User: How can an antibody grip a surface where greasy side chains lie among acidic helix residues and a strand's polar backbone? The target is DNA-directed RNA polymerase subunit Rpo11 from a Thermoprotei archaeon, and the binder is an Fv, numbered sequentially along each chain.

Target: MVFEEVEVKVLERTPRTLELEIKGEGHTLCNLLVDFLNRHPDVEYASYTIEHPLIGVPRLFIKTKTQDPLKILFETLDELEEILSKLQEKAEEELAETA

Starting design: VH: QVQLVQSGAEVKKPGSSVKVSCKASGGTFGISLLGWVRQAPGQGLEWVGSVNPSSGTANYARKFQGRVTITADKSSNIAYMELTSLRFEDTAVYYCARIRSLILEDDNEIFMSPIKVWGQGTTVTVSS VL: QSALTQPPSASGSPGQSVTISCTGTYNDIGNGNYDSWYQQHAGKVPKLMIFEEFTRPSGVPDRFSGSKSGNTASLTVSGLQAEDEADYYCSSSEDGGVTVVFGGGTKLTVL

Expert: It has to cover nonpolar surface while giving partners to the polar groups it buries. All structures and outcomes here are computed, with no experiment behind them.

User: What does heavy-chain F111E do?

Expert: Phe111, in CDR-H3, rests against target Leu70. The mutant is disfavored by the calculation, so the starting sequence remains the working design. No reliable placement emerges, but a carboxylate is plausibly a poor neighbour for leucine.

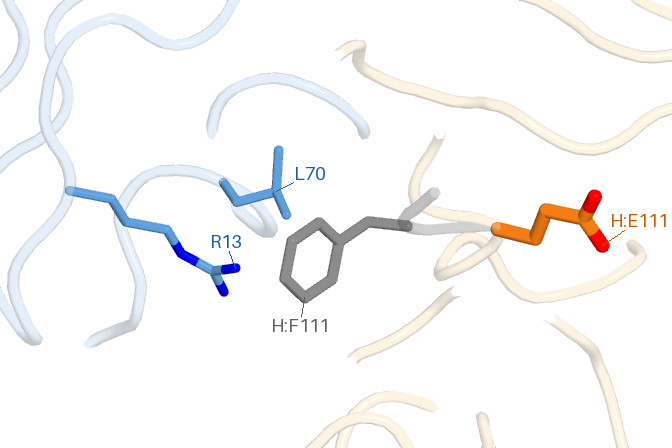
Heavy-chain F111E is shown with the old side chain gray, the new one orange, and target Arg13 and Leu70 blue. The close-ups each come from a single predicted structure, whose polar contacts are dashed; the description keeps to bonds found in a majority of the models.

User: What about heavy-chain G30N+R98S?

Expert: Gly30 in CDR-H1 grazes target Val2 and Glu4, while Arg98 in CDR-H3 forms salt bridges with target Asp78 and Glu81. This mutant is less likely to bind, by the model. Its geometry is uncertain. Losing the positive charge is a reasonable explanation, though Asn30 may contribute.

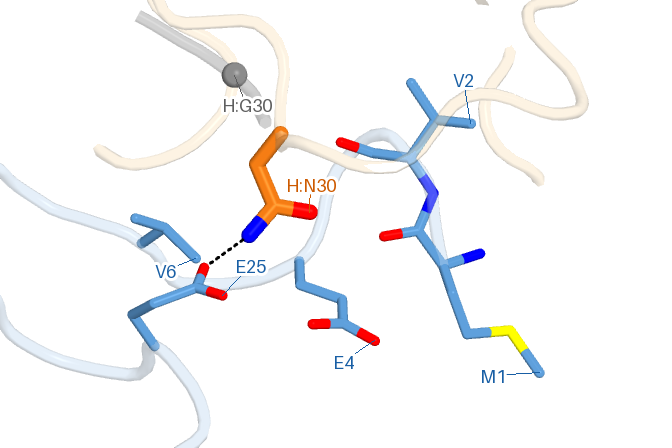
Heavy-chain G30N appears with target Met1, Val2, Glu4, Val6 and Glu25.

User: And heavy-chain R98K + light-chain E52Y?

Expert: Arg98 pairs with those same acids, and Glu52 in CDR-L2 lies against target Lys71. The combination is inferior by the score, with no dependable pose. Lysine keeps the charge but may miss arginine's broad hydrogen-bonding reach; alternatively, tyrosine may fit poorly.

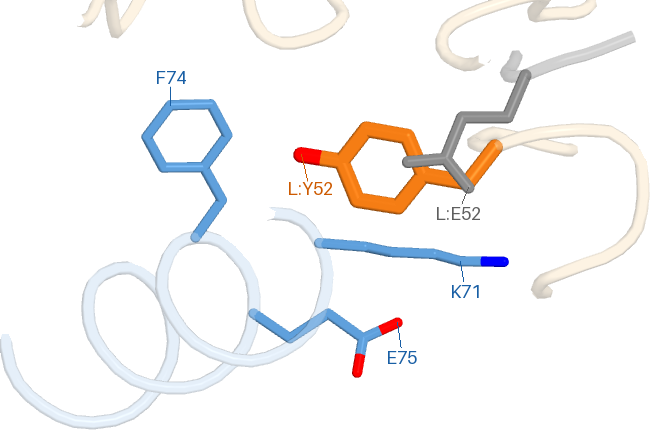
Light-chain E52Y is drawn with target Lys71, Phe74 and Glu75.

User: How does heavy-chain L34I+K116T fare?

Expert: Leu34 in CDR-H1 touches target Phe3, and Lys116 in CDR-H3 makes a salt bridge to target Asp78. The pair is predicted to be damaging. The complex is too uncertain to read, but threonine cannot replace the charge, and isoleucine's branching could alter packing.

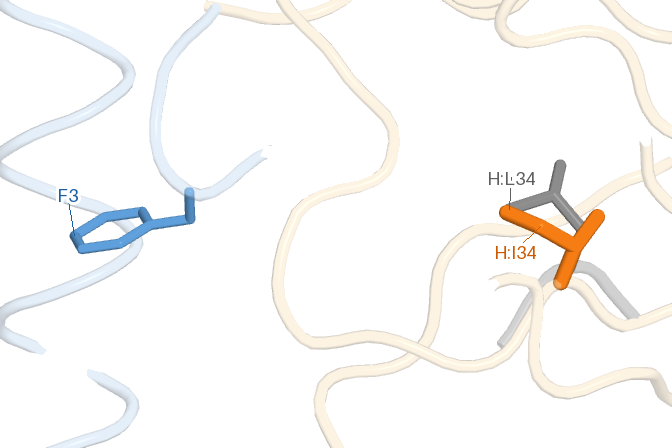
Heavy-chain L34I is shown with target Phe3.

User: What about heavy-chain K116S alone?

Expert: This removes the same partner of target Asp78 while keeping heavy-chain Leu34. It too is disfavored by the calculation, and has no trustworthy pose. Both neutral replacements fit the inference that the lysine's salt bridge matters, and here the position is isolated.

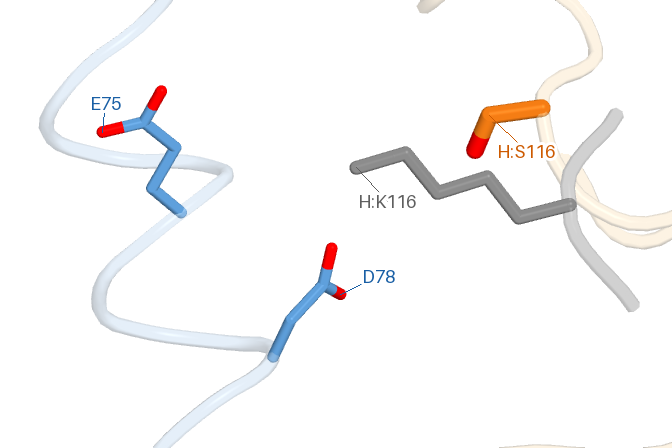
Heavy-chain K116S appears with target Glu75 and Asp78.

User: What happens with heavy-chain F29W+I103L?

Expert: Phe29 in CDR-H1 nestles against target Leu33 and Leu77; Ile103 in CDR-H3 skims target Lys9 and Val10. The pair is predicted to be tolerated, with about the same standing, and is not kept. Trp29 additionally reaches target Val6, Glu25 and Leu29, and Leu103 makes a backbone hydrogen bond with target Val10. Both stay hydrophobic, which may explain the tolerance, but the added contacts bring no evident gain.

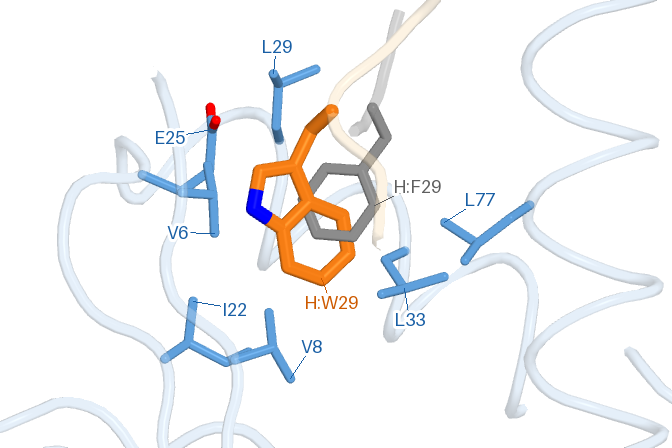
Heavy-chain F29W is drawn among target residues including Val6, Glu25, Leu29, Leu33 and Leu77.

User: And light-chain T55N?

Expert: Thr55 in CDR-L2 has only glancing contact with target Lys71. The mutant is superior by the score and becomes the working design. Asn55 merely brushes target Glu75, while the backbone of heavy-chain Phe29 gains a hydrogen bond to target Glu4. The local contacts do not explain the improvement.

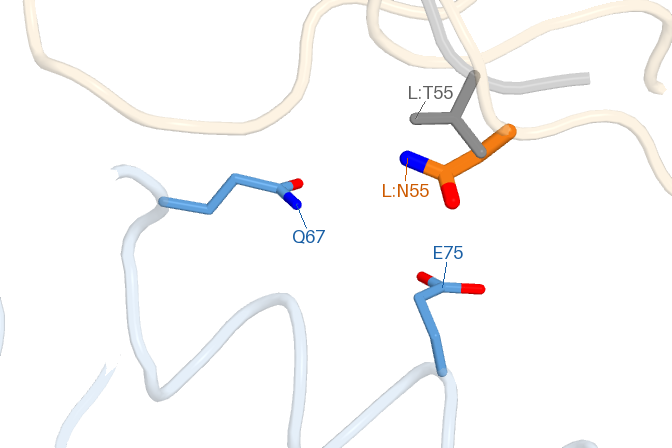
Light-chain T55N appears with target Gln67 and Glu75, the old binder overlaid on the new pose.

User: What does light-chain E52T do?

Expert: Glu52 now forms a salt bridge with target Lys71. The mutant is about equally likely to bind, by the model, so Glu52 stays. In a different pose, Thr52 meets target Leu70 and Phe74, perhaps trading a charge pair for comparable nonpolar contact.

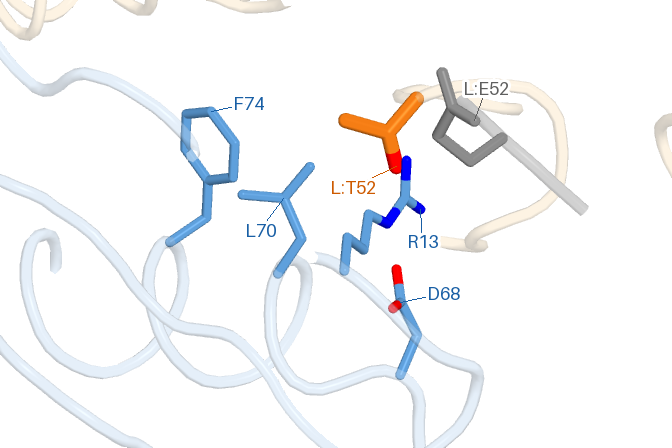
Light-chain E52T is shown with target Arg13, Asp68, Leu70 and Phe74, the old binder overlaid on the new pose.

User: How about heavy-chain T28S+S101H?

Expert: The backbone of Thr28 in CDR-H1 hydrogen-bonds to target Glu81, and Ser101 in CDR-H3 just reaches target Phe74. This mutant is inferior by the score. Ser28 lies against target Val2, and His101 finds no lasting partner. Heavy-chain Ile31 loses target Phe74, heavy-chain Phe29 loses its bond to target Glu4, and light-chain Glu52 approaches the like-charged target Asp68. The cost may therefore be indirect.

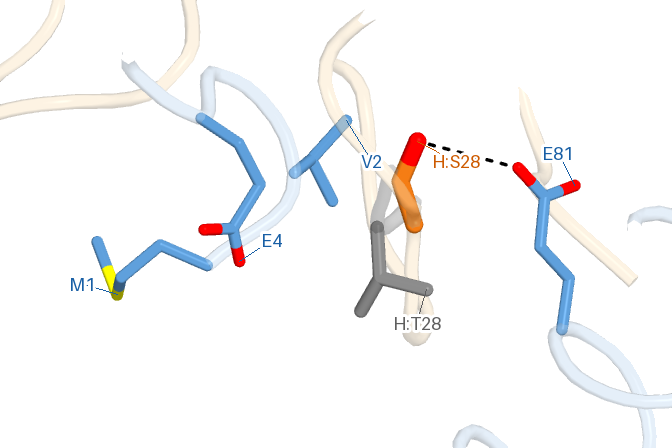
Heavy-chain T28S appears with target Met1, Val2, Glu4 and Glu81.

User: What comes of heavy-chain G27S+R100W?

Expert: Gly27 in CDR-H1 lightly touches target Met1, Val2 and Glu81. Arg100 in CDR-H3 lies across target Phe74 and Leu77 and forms salt bridges with Asp78 and Glu81. The mutant is strongly favored by the calculation, and both mutations enter the working design.

The pose shifts. Ser27 hydrogen-bonds to the backbone of target Met1 and contacts target Leu84. Trp100 covers target Phe74, Leu77 and Glu81 and hydrogen-bonds to Asp78. An indole plausibly suits this mixed patch, offering a broad nonpolar face and an NH donor while heavy-chain Arg98 still supplies charge. Neither mutation can be credited alone.

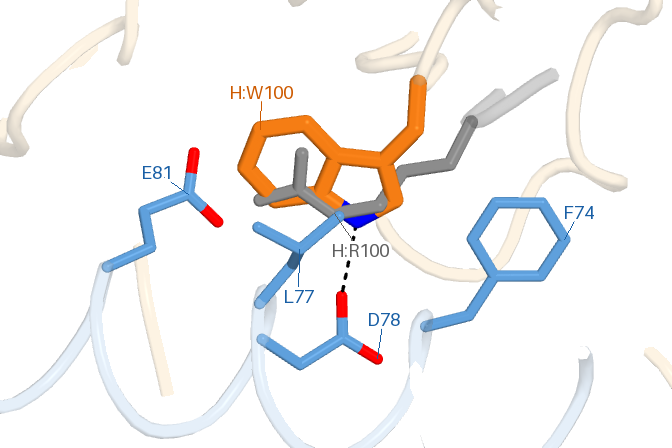
Heavy-chain R100W is drawn with target Phe74, Leu77, Asp78 and Glu81.

User: And heavy-chain E105A+F111M?

Expert: In CDR-H3, Glu105 touches target Lys9 and shares a backbone hydrogen bond with target Val10; Phe111 contacts target Leu70 and Phe74. The pair is predicted to be advantageous and is carried forward. Ala105 keeps those strand contacts and adds target Leu11, Met111 retains target Leu70, and heavy-chain Ser27 and Thr28 gain hydrogen bonds. Position 105 apparently needs no charge, and methionine, unlike the earlier glutamate, keeps 111 nonpolar. Their separate contributions are unknown.

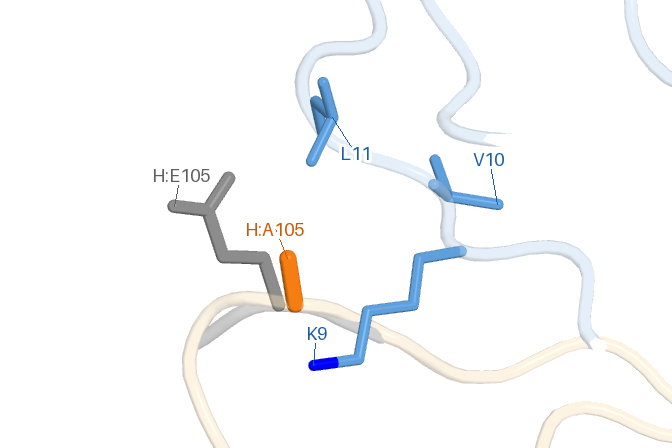
Heavy-chain E105A is shown with target Lys9, Val10 and Leu11.

User: What about heavy-chain L102I+A105G?

Expert: Leu102 in CDR-H3 spans target Val8, Val10 and Phe74, while Ala105 meets target Lys9 and Leu11. The mutant is less likely to bind, by the model. Ile102 loses target Val10, and Gly105 keeps only the backbone bond. Thinner packing or glycine's added flexibility could be responsible.

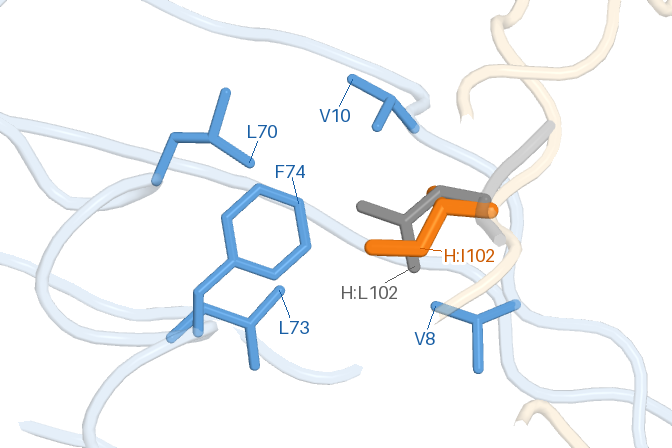
Heavy-chain L102I appears with target Val8, Val10, Leu70, Leu73 and Phe74.

User: How does heavy-chain P53R + light-chain Y34N compare?

Expert: Pro53 in CDR-H2 now scarcely reaches target Val2, and Tyr34 in CDR-L1 has no consistent target contact. The mutant is roughly level by the score and is not adopted. Arg53 grazes target Glu81, and Asn34 remains unengaged. Light-chain Ser58 gains a hydrogen bond to target Glu75 while heavy-chain Ser27 loses those to target Ser85 and Gln88. Both mutated sites seem peripheral.

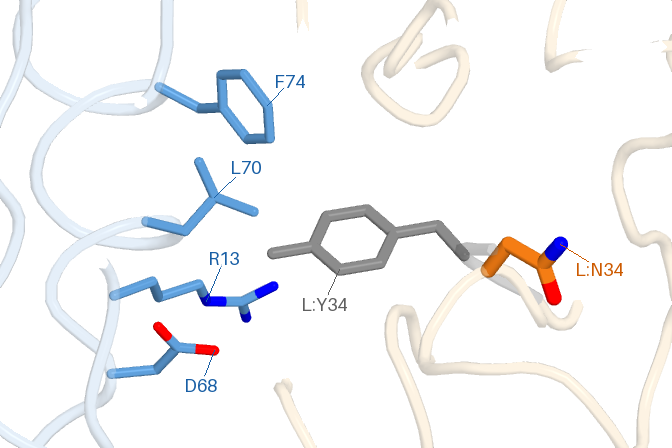
Light-chain Y34N is drawn with target Arg13, Asp68, Leu70 and Phe74.

User: What does heavy-chain F29D+S32A do?

Expert: Phe29 now sits among target Leu29, Leu77, Leu80 and Leu84; Ser32, also in CDR-H1, has no regular partner. The pair is predicted to be severely damaging. Neither new residue holds a contact, and heavy-chain Thr28 loses its backbone bonds with target Met1 and Phe3. Asp29 is the likelier cause, though not isolated: a leucine cluster can accommodate an aromatic ring but offers a charge nothing in exchange for lost water.

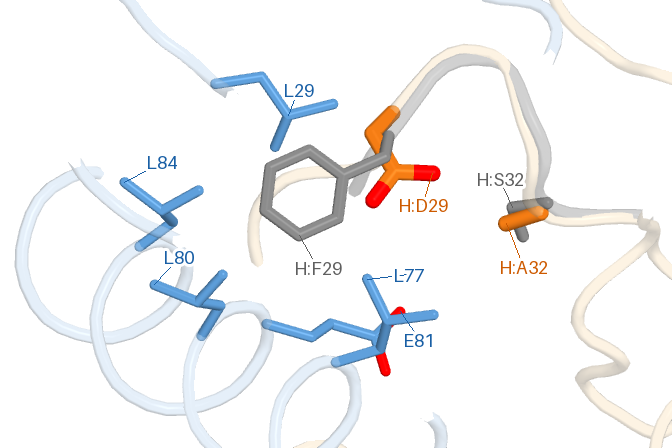
Heavy-chain F29D+S32A is shown with target Leu29, Leu77, Leu80, Glu81 and Leu84.

User: And heavy-chain S27Y+W100R?

Expert: Ser27 touches target Leu84 and hydrogen-bonds to Ser85 and Gln88; Trp100 covers the target patch around Phe74 and Leu77. The mutant is far inferior by the score. Tyr27 keeps target Leu84 and Ser85 but loses Gln88, while Arg100 regains salt bridges with target Asp78 and Glu81. Those bridges apparently cannot offset losing the indole, the small serine, or both.

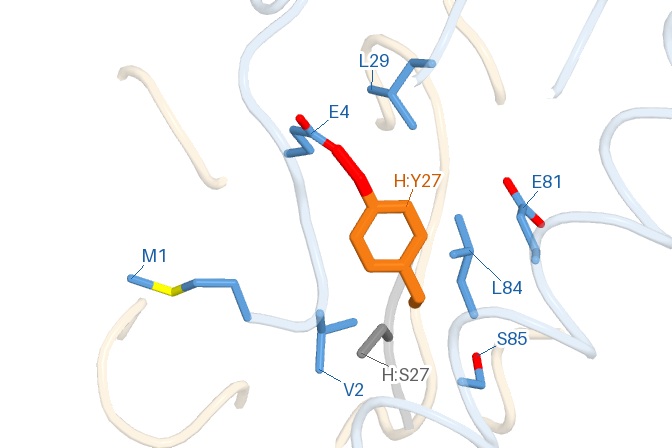
Heavy-chain S27Y appears with target residues including Met1, Val2, Glu81, Leu84 and Ser85.

User: What happens with heavy-chain S55F+I103D?

Expert: Ser55 in CDR-H2 contacts target Glu5. Ile103 lies against target Glu7 and Lys9 and pairs its backbone with target Val8 and Val10. The mutant is much less likely to bind, by the model, and cannot be placed reliably. Aspartate is a poor strand former and might repel target Glu7, although the bulky Phe55 could also interfere.

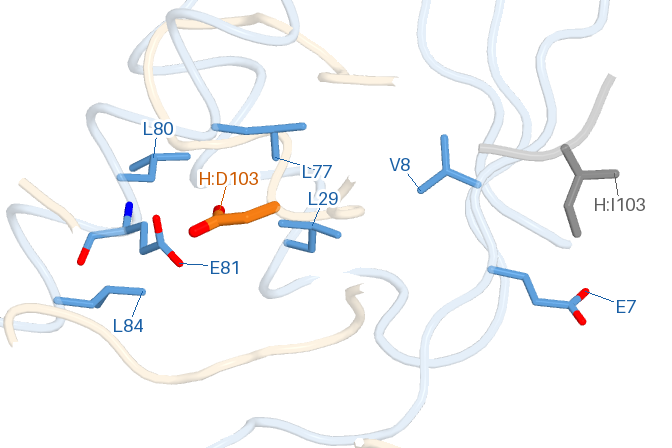
Heavy-chain I103D is overlaid on the earlier design's pose, with target residues including Glu7, Val8, Leu77 and Glu81.

User: Which design is best overall?

Expert: It carries heavy-chain G27S+R100W+E105A+F111M and light-chain T55N. It is far superior to the start by the score, and its interface is predicted with confidence.

Final design: VH: QVQLVQSGAEVKKPGSSVKVSCKASGSTFGISLLGWVRQAPGQGLEWVGSVNPSSGTANYARKFQGRVTITADKSSNIAYMELTSLRFEDTAVYYCARIWSLILADDNEIMMSPIKVWGQGTTVTVSS VL: QSALTQPPSASGSPGQSVTISCTGTYNDIGNGNYDSWYQQHAGKVPKLMIFEEFNRPSGVPDRFSGSKSGNTASLTVSGLQAEDEADYYCSSSEDGGVTVVFGGGTKLTVL

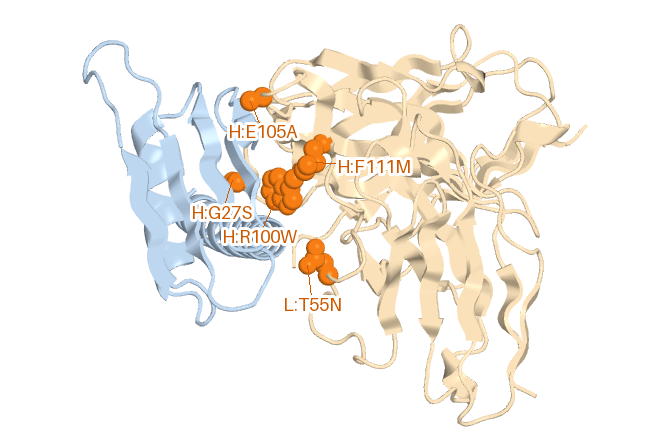
The whole final complex has the target pale blue, the binder pale orange, and side chains that differ from the start as orange spheres.

User: So what does this target want from a binder?

Expert: The predictions favor a hydrophobic heavy-chain core with polar support, though many preferences rest on paired mutations. They favor an aromatic residue at heavy-chain 29 for the target's leucine cluster, and a small serine at 27 together with tryptophan at 100, the latter over target Phe74 and Leu77. Heavy-chain Arg98 and Lys116 supply positive charge to the acidic patch of target Asp78 and Glu81, and heavy-chain Thr28 pairs with the target's N-terminal backbone.

Along the target strand from Glu7 to Leu11, the favored pattern is backbone pairing supported by nonpolar heavy-chain Leu102, Ile103 and Ala105, with a nonpolar residue at heavy-chain 111 for target Leu70. Light-chain Asn55 ends up hydrogen-bonded to target Asp68.

The predictions argue against acids at heavy-chain 29, 103 and 111, against removing the charge at 98 or 116, and against thinning the packing on the target strand.